# An antibody Fv against a Maribacter ulvicola sorting domain protein

The starting design was an antibody Fv set against the Por secretion system C-terminal sorting domain-containing protein of Maribacter ulvicola.

Target: MLFMVVSVGLYAQDTIHINNLPNDEISGFKLYPNPVIADIVYVTSQHNTLKEVKIYNVFGELVLNEKLTAKAMNISKLSPGVYVVQVTEQGKSITRKLVVK

Starting Fv: VH: EVQLVESGGALVQPGRSLRLSCAASGFGFSKSQMHWVRQAPGKGLEWVSGITESGDTIGYADSVKGRFTISRDNAKNSLYLQVNSLRAEDTALYYCVKFVPRLDEDDDYSLLIVYWGQGTLVTVSS VL: DIVMTQFPLSLPVTPGEPASISCRSSQSGLDPVPSMFLDWYLQKPGQSPQLLIYLVDDRASGVPDRFSGSGSGTDFTLKISRVEAEDVGVYYCMQRLGGTTFGQGTRLEIK

Folding the sequences together gives this model.
Amino acid sequence: MLFMVVSVGLYAQDTIHINNLPNDEISGFKLYPNPVIADIVYVTSQHNTLKEVKIYNVFGELVLNEKLTAKAMNISKLSPGVYVVQVTEQGKSITRKLVVK
Amino acid sequence: EVQLVESGGALVQPGRSLRLSCAASGFGFSKSQMHWVRQAPGKGLEWVSGITESGDTIGYADSVKGRFTISRDNAKNSLYLQVNSLRAEDTALYYCVKFVPRLDEDDDYSLLIVYWGQGTLVTVSS
Amino acid sequence: DIVMTQFPLSLPVTPGEPASISCRSSQSGLDPVPSMFLDWYLQKPGQSPQLLIYLVDDRASGVPDRFSGSGSGTDFTLKISRVEAEDVGVYYCMQRLGGTTFGQGTRLEIK
Repeated sequence: MLFMVVSVGLYAQDTIHINNLPNDEISGFKLYPNPVIADIVYVTSQHNTLKEVKIYNVFGELVLNEKLTAKAMNISKLSPGVYVVQVTEQGKSITRKLVVK
Repeated sequence: EVQLVESGGALVQPGRSLRLSCAASGFGFSKSQMHWVRQAPGKGLEWVSGITESGDTIGYADSVKGRFTISRDNAKNSLYLQVNSLRAEDTALYYCVKFVPRLDEDDDYSLLIVYWGQGTLVTVSS
Repeated sequence: DIVMTQFPLSLPVTPGEPASISCRSSQSGLDPVPSMFLDWYLQKPGQSPQLLIYLVDDRASGVPDRFSGSGSGTDFTLKISRVEAEDVGVYYCMQRLGGTTFGQGTRLEIK
């Protein structure tokens, strides 16, 4: 599944030339709790503006893609496992591992 | 007890075709993403192709696109690679590779486990 | 296509000393897909490759803690804190962004 998700991503866009690979440019970024046991994870930052949240499984398959205006995100459809969370806010991106129990 | 056994490699002339096979056992083949990776003698690893559990999505390396066709038969627990229009640079040991998450609940999250076969040798020579 | 470039290509090491292998992506960071889909493999002499590290820094089952991975963006590193004789072989990084690509390999040898 990884190769399919990554292949689709490349097919879709080479157009985002200013958006670098994940870094720590989102000031005050927090993703908690981690590990998460319940259905809710909080995604916060210093400014807490609109965030685009993409979650990939260990195979690189995109399994959740939401625009988040609140701090809380429902992850009830994620099975237990390790995930990669990419968050974009105001053109800045950050990537974190999320452990769902 | 996971076993991946490749076959079908041979010595052939350029322009010929081969069908490589991988017989799988000891795991849920129909629930596993499968790949072909090759290694030219004395050289590094090169990913060739991958196929999803259902076969709905397929990928190829640029070097083989249009010449190679990956397929699977979940009823026979078998993975295939049709290799057409063979060139000297296709000479390699071809590995069957599977990716599977570990289902160990005590671990609190899934781990990635990857299994490789022993390979089947394709030699393309005049 | 993304090209993965490893440094060094040959790495002679005295047993007990640390080792460090670098891997760099040709991708300039233009794709929104996360760079965290980077793995490390070891191919010991005469064997099929085995997974060491996945998702940049997660050790595969049974891999000793003297192996560690790090990196972000386009630059990644595999470190061995104390090299042992059984660590001899060729190390490959592999990215899973926009297809699958291996680095050229780094041959680790005991001097």

All structures and outcomes here were computed, not measured. Binder residues are marked HC (heavy chain) or LC (light chain) and numbered sequentially along each chain; unmarked residues are the target's.

HC Phe99 and HC Pro101 rested on Phe59 in a target loop, where LC Arg96 hydrogen-bonded to the Val58 backbone. LC Phe37 lay against Val58, Gly60 and Val84, and LC Met36 covered the strand residues Val84, Thr95 and Lys97. LC Leu55 touched Val84 and bonded to Lys97 through its backbone, while LC Asp57 and LC Asp58 formed salt bridges with that lysine.

Each variant was built on, and compared with, the best design so far, the incumbent.

## HC serine 110 to asparagine, LC leucine 97 to phenylalanine

Predicted affinity after these replacements stood above that of the starting design, and both were kept. In CDR-H3, HC Asn110 settled against Gly81, where serine had made no steady contact. LC Phe97 only grazed Val8, as leucine had grazed Leu10. The pose shifted, bringing HC Thr57 onto Leu10 and HC Leu112 onto Val58. Neither replacement could be credited alone.

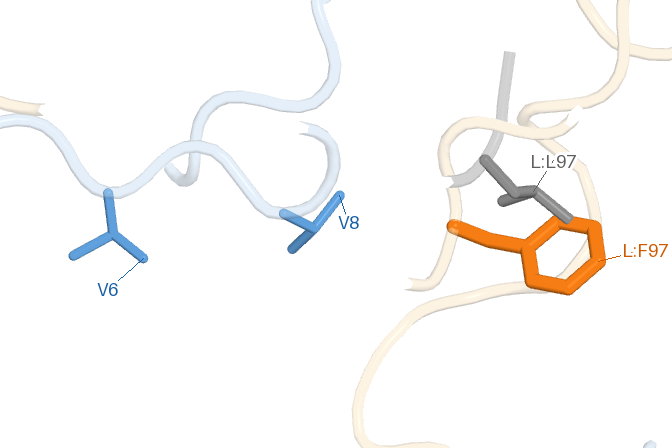
LC leucine 97 to phenylalanine near Val6 and Val8, with the old side chain gray, the new one orange and target residues blue. The close-ups each come from a single predicted structure, whose polar contacts are dashed; a bond that most other predictions lack is treated as absent in the text.

## HC asparagine 110 to threonine

This replacement gave a looser predicted binder than the incumbent. Threonine traded the packing on Gly81 for a hydrogen bond to the Pro80 backbone. Its short, branched side chain may have fitted this loop less well.

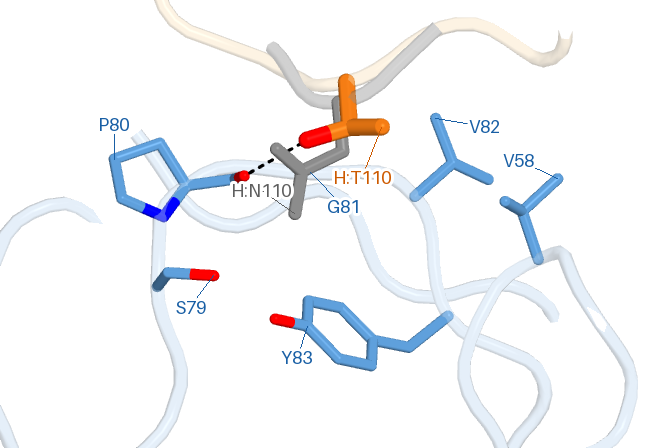
HC asparagine 110 to threonine, with Pro80, Gly81 and Val82.

## LC arginine 96 to lysine

The predicted effect on affinity was strongly detrimental. In CDR-L3, arginine had bonded to the backbone of Val58 and Phe59; lysine reached only Val58. The pose moved, and HC Pro101 left Phe59 and HC Thr57 left Leu10. Charge was conserved, so arginine's broad guanidinium group, able to span neighbouring carbonyls, probably mattered.

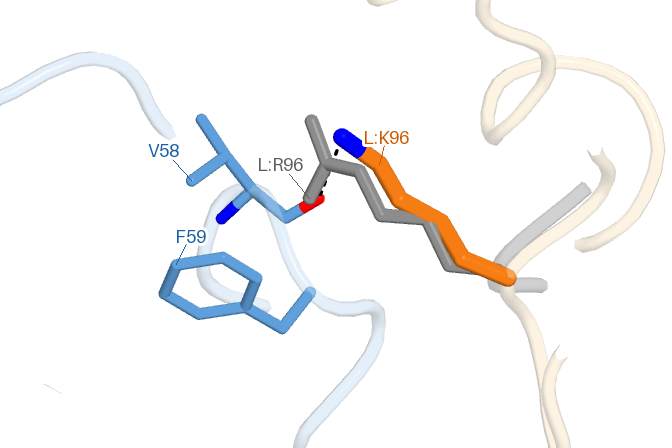
LC arginine 96 to lysine beside Val58 and Phe59, with the old binder laid onto the new pose.

## HC aspartate 56 to serine, HC valine 100 to serine

With both serines installed, the Fv was predicted to be an equivalent binder, and the incumbent stayed. HC position 56 had no steady contact in either form, and HC position 100 merely brushed Phe59. A shifted pose added CDR-H3 contacts with Asn57, Val58 and Pro80, to no net benefit.

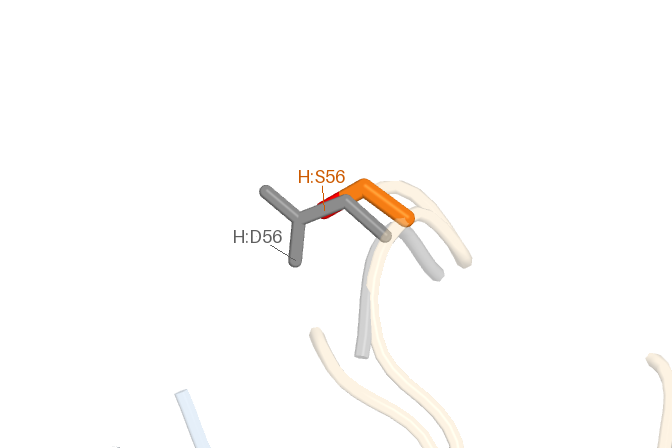
HC aspartate 56 to serine, with the old binder laid onto the new pose and no target residue near enough to draw.

## LC proline 32 to isoleucine, LC arginine 96 to alanine

Predicted affinity fell far below the incumbent's. No reliable pose emerged. LC Pro32 had made a backbone hydrogen bond to Tyr56 and may have stiffened CDR-L1. Alanine could not supply arginine's side-chain bonds to the target loop, a plausible cause given the lysine result, though not isolated here.

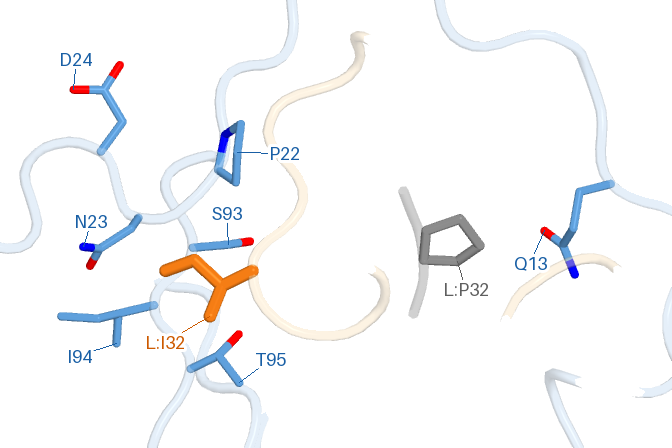
LC proline 32 to isoleucine near Pro22, Asn23 and Thr95, with the variant laid onto the earlier pose.

## HC tyrosine 109 to tryptophan, LC leucine 55 to proline

This pair yielded a much looser predicted binder. The model could not place it with confidence. HC Tyr109 had lain against Gly81, Val99 and Lys101, and LC Leu55 against Val84. Tryptophan may have been too bulky, or proline may have distorted the CDR-L2 backbone that bonded to Lys97.

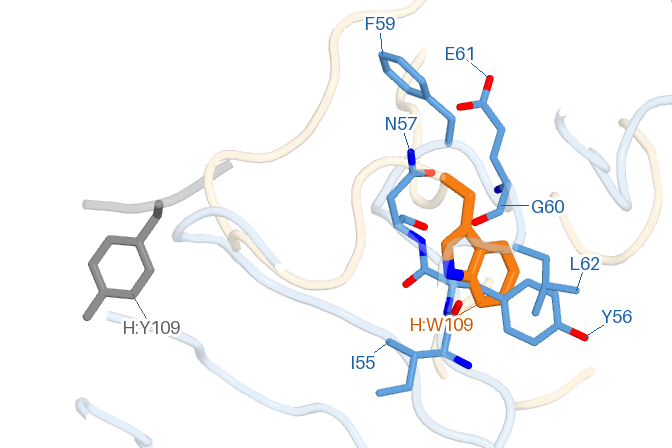
HC tyrosine 109 to tryptophan near Tyr56, Phe59 and Glu61, with the variant laid onto the earlier pose.

## HC asparagine 110 to tyrosine

The computed effect on affinity was detrimental. Tyrosine still touched Gly81, but the Fv shifted: LC Asp31 gained a hydrogen bond to Gln86, while HC Phe99 left Phe59 and HC Thr57 left Leu10. Together with threonine, this suggested that the site preferred asparagine's particular size and shape.

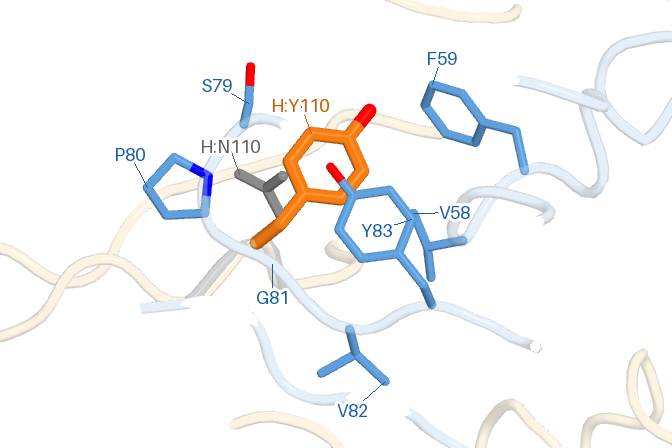
HC asparagine 110 to tyrosine, with Pro80, Gly81 and Val82.

## LC phenylalanine 37 to serine, LC threonine 100 to isoleucine

With these installed, the Fv was predicted to be a far inferior binder. Its placement was uncertain. Serine removed a ring that had covered Tyr56, Gly60 and Val84, and isoleucine removed the hydroxyl from a residue that had hydrogen-bonded to the Gly9 backbone. Either loss could have been responsible.

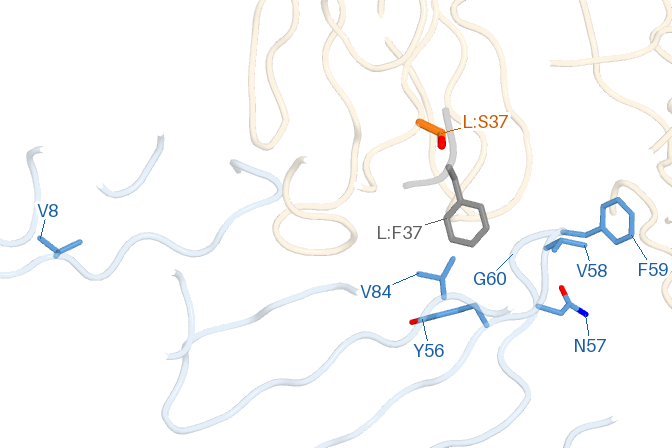
LC phenylalanine 37 to serine, with Tyr56, Val58, Gly60 and Val84.

## HC leucine 112 to arginine

Modelled affinity after this replacement stood far below the incumbent's. Leucine had nestled against Val58 and Phe59, whereas arginine found no steady partner, and the altered pose took HC Thr57 off Leu10. A long, charged side chain presumably could not substitute on this hydrophobic patch.

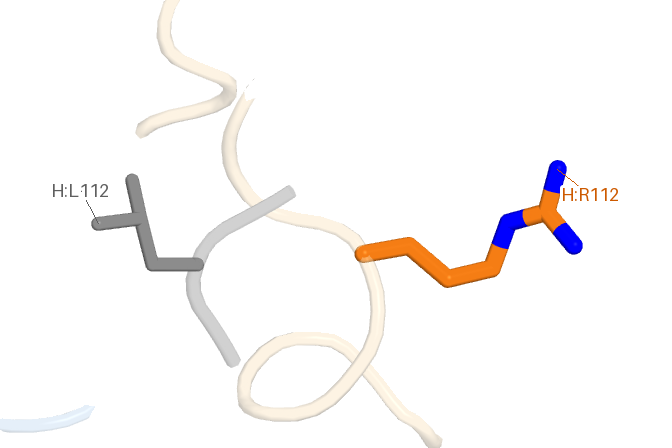
HC leucine 112 to arginine, with the old binder laid onto the new pose and no target residue within drawing range.

## LC aspartate 31 to glutamate, LC leucine 55 to phenylalanine

These replacements produced a much looser predicted binder. LC Glu31 lost aspartate's faint touch on Gln86. LC Phe55 kept the Val84 contact and the backbone bond to Lys97, and also reached Val58 and Val82 as the pose shifted. These contacts did not explain so large a drop.

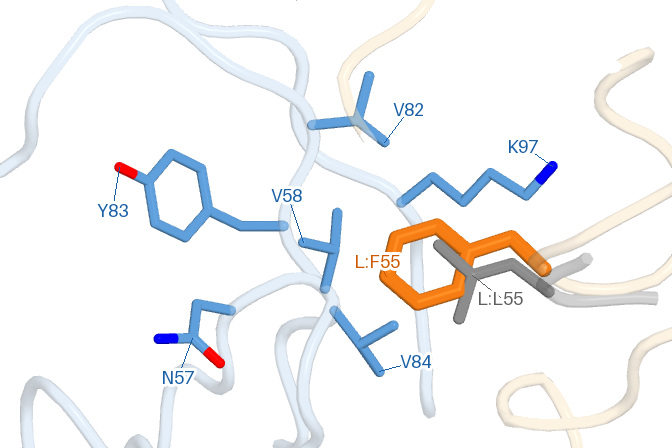
LC leucine 55 to phenylalanine, with Val58, Val82, Val84 and Lys97.

## HC tyrosine 109 to phenylalanine, LC tyrosine 54 to glutamine

The expected effect on affinity was unfavorable. Lacking the hydroxyl, HC Phe109 kept Val99 and gained Val82 but gave up Gly81 and Lys101. In the framework, LC Gln54 lost tyrosine's marginal contact with Lys97, and the shifted pose drew HC Thr57 off Leu10. Either tyrosine may have mattered.

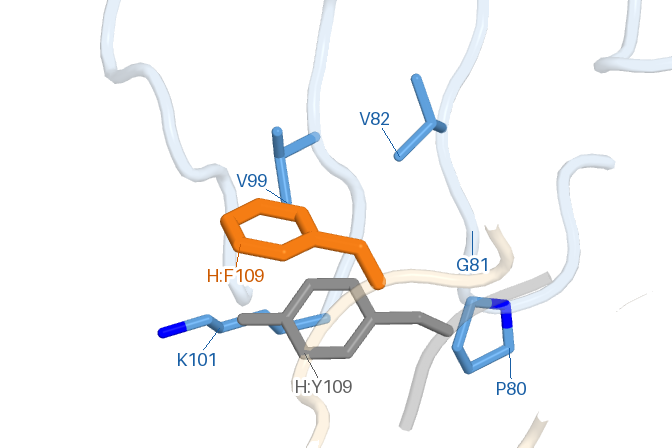
HC tyrosine 109 to phenylalanine, with Gly81, Val82, Val99 and Lys101.

## HC leucine 112 to isoleucine

With isoleucine installed, the Fv was predicted to be an inferior binder. The side chain held Val58 but missed Phe59. The pose changed, and contacts gained with Leu10, Val84 and Gln86 did not compensate. Shape apparently counted here as well as hydrophobicity, since isoleucine branches closer to the backbone.

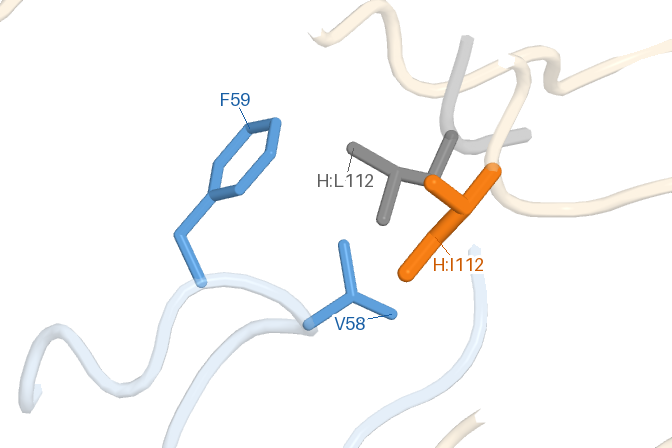
HC leucine 112 to isoleucine beside Val58 and Phe59.

## LC methionine 36 to phenylalanine

Predicted affinity rose far above the incumbent's, and the replacement was carried forward. In CDR-L1, phenylalanine met the same Val84, Thr95 and Lys97, but a flat, rigid ring probably covered these strands better than flexible methionine. In the adjusted pose, HC Arg102 reached Pro80 and Gly81 and LC Asp31 bonded to Gln86, while HC Thr57 left Leu10.

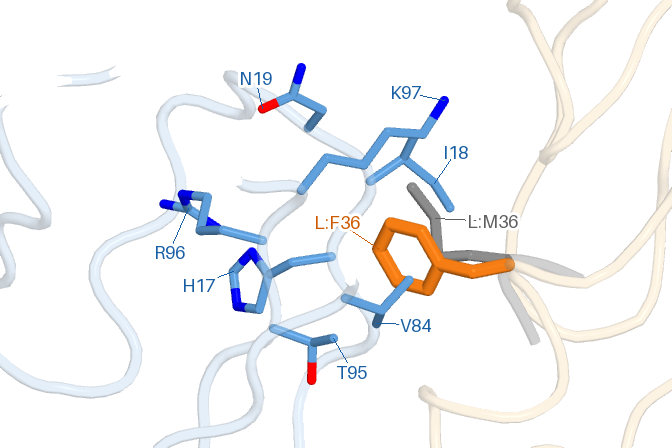
LC methionine 36 to phenylalanine with Val84, Thr95 and Lys97, the old binder laid onto the new pose.

## LC leucine 30 to phenylalanine, LC phenylalanine 37 to leucine

This pair gave a far looser predicted binder. No dependable pose was found. LC Leu30 had made no steady contact, whereas LC Phe37 had spanned Val58, Phe59, Gly60 and Val84. Losing that ring seemed the likelier cause, although added bulk at LC position 30 could have disturbed CDR-L1.

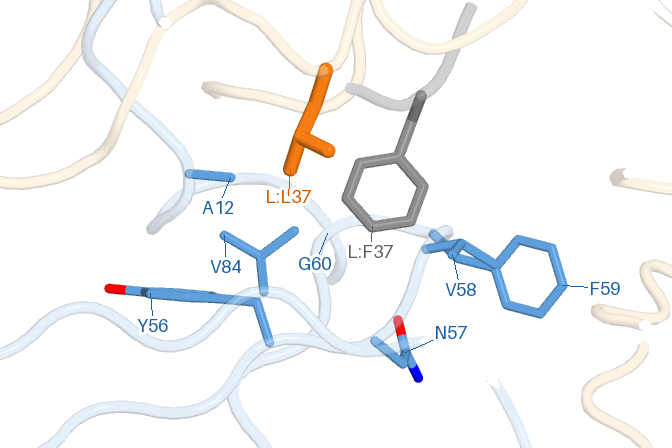
LC phenylalanine 37 to leucine, with Val58, Phe59, Gly60 and Val84.

## HC phenylalanine 99 to tyrosine, LC phenylalanine 37 to tyrosine

The modelled effect on affinity was severely detrimental. HC Tyr99 only skimmed Phe59, where phenylalanine had packed. LC Tyr37 bonded to the Asn57 backbone and kept Val58, Gly60 and Val84, but lost Phe59. The shifted pose also exchanged contacts around Pro80 and Gly81. One or both hydroxyls may have been hard to accommodate beside the hydrophobic loop.

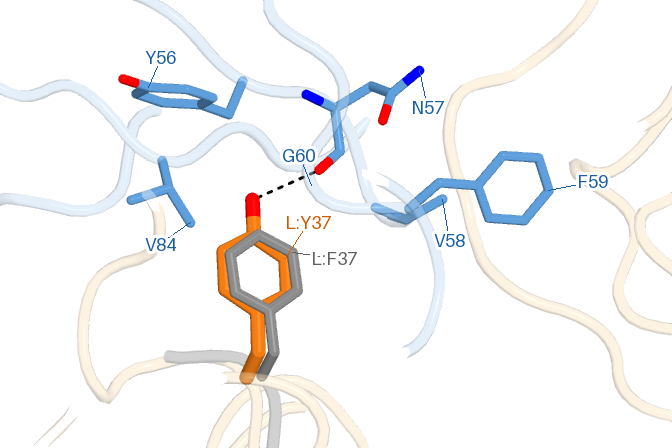
LC phenylalanine 37 to tyrosine with Asn57, Val58, Phe59 and Val84, the old binder laid onto the new pose.

## HC glutamine 33 to histidine, HC aspartate 107 to arginine

With these installed, the Fv was predicted to be a superior binder and became the incumbent. In CDR-H1, HC His33 kept glutamine's contact with Phe59 and added packing and a hydrogen bond to Glu61. HC Arg107 just brushed Lys101, where aspartate had no steady contact. As the pose moved, HC Tyr109 spread over Pro80, Gly81 and Val82, HC Arg102 withdrew, and HC Glu53 left Phe59. Histidine offered the clearer explanation but was not tested alone.

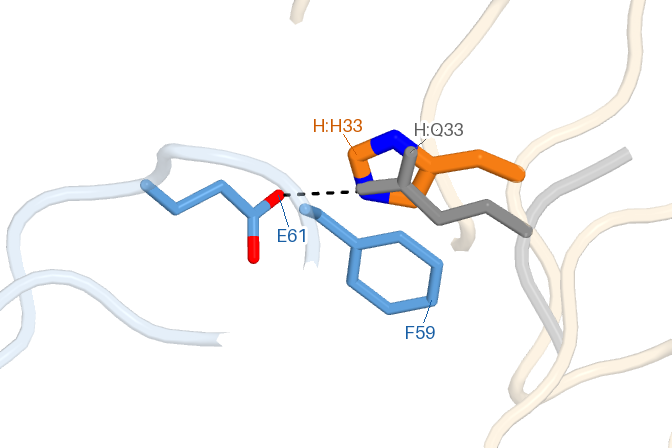
HC glutamine 33 to histidine beside Phe59 and Glu61.

## The final design

The last incumbent was the best overall, with a confidently modelled interface and predicted binding far stronger than at the start. It carried HC His33, HC Arg107, HC Asn110, LC Phe36 and LC Phe97.

Final Fv: VH: EVQLVESGGALVQPGRSLRLSCAASGFGFSKSHMHWVRQAPGKGLEWVSGITESGDTIGYADSVKGRFTISRDNAKNSLYLQVNSLRAEDTALYYCVKFVPRLDEDRDYNLLIVYWGQGTLVTVSS VL: DIVMTQFPLSLPVTPGEPASISCRSSQSGLDPVPSFFLDWYLQKPGQSPQLLIYLVDDRASGVPDRFSGSGSGTDFTLKISRVEAEDVGVYYCMQRFGGTTFGQGTRLEIK

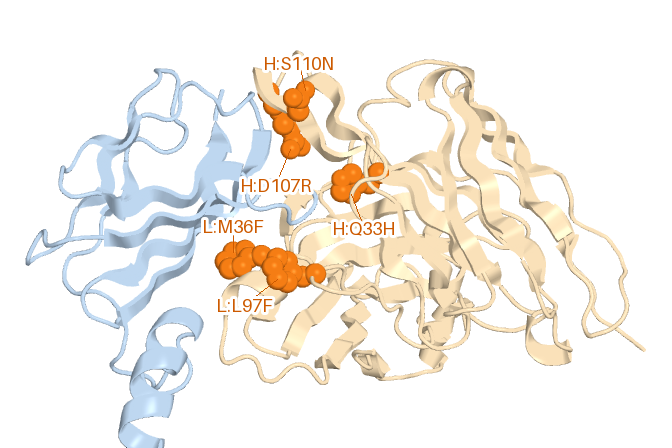
The final complex, with the target pale blue, the binder pale orange and side chains that differ from the start as orange spheres.

## What the target wanted

The predictions favored hydrophobic cover of the Val58 to Gly60 loop by LC Phe37, HC Phe99, HC Pro101 and HC Leu112, with LC Arg96 bonding to its backbone. On the neighbouring strands they favored phenylalanine at LC position 36, the clearest single gain, alongside LC Leu55 and the LC Asp57 and LC Asp58 salt bridges to Lys97. At the edges, they favored HC Tyr109 and HC Asn110 against the Pro80 loop, and HC His33 as a hydrogen-bond partner for Glu61. Evidence for several of these came only from paired replacements or modelled contacts.

The predictions disfavored lysine at LC position 96, arginine or isoleucine at HC position 112, and threonine or tyrosine at HC position 110. Every variant that altered LC Phe37, LC Leu55 or HC Tyr109 also fared worse, though each carried a second replacement. Conservative swaps were often costly, and extra contacts alone did not ensure better predicted binding.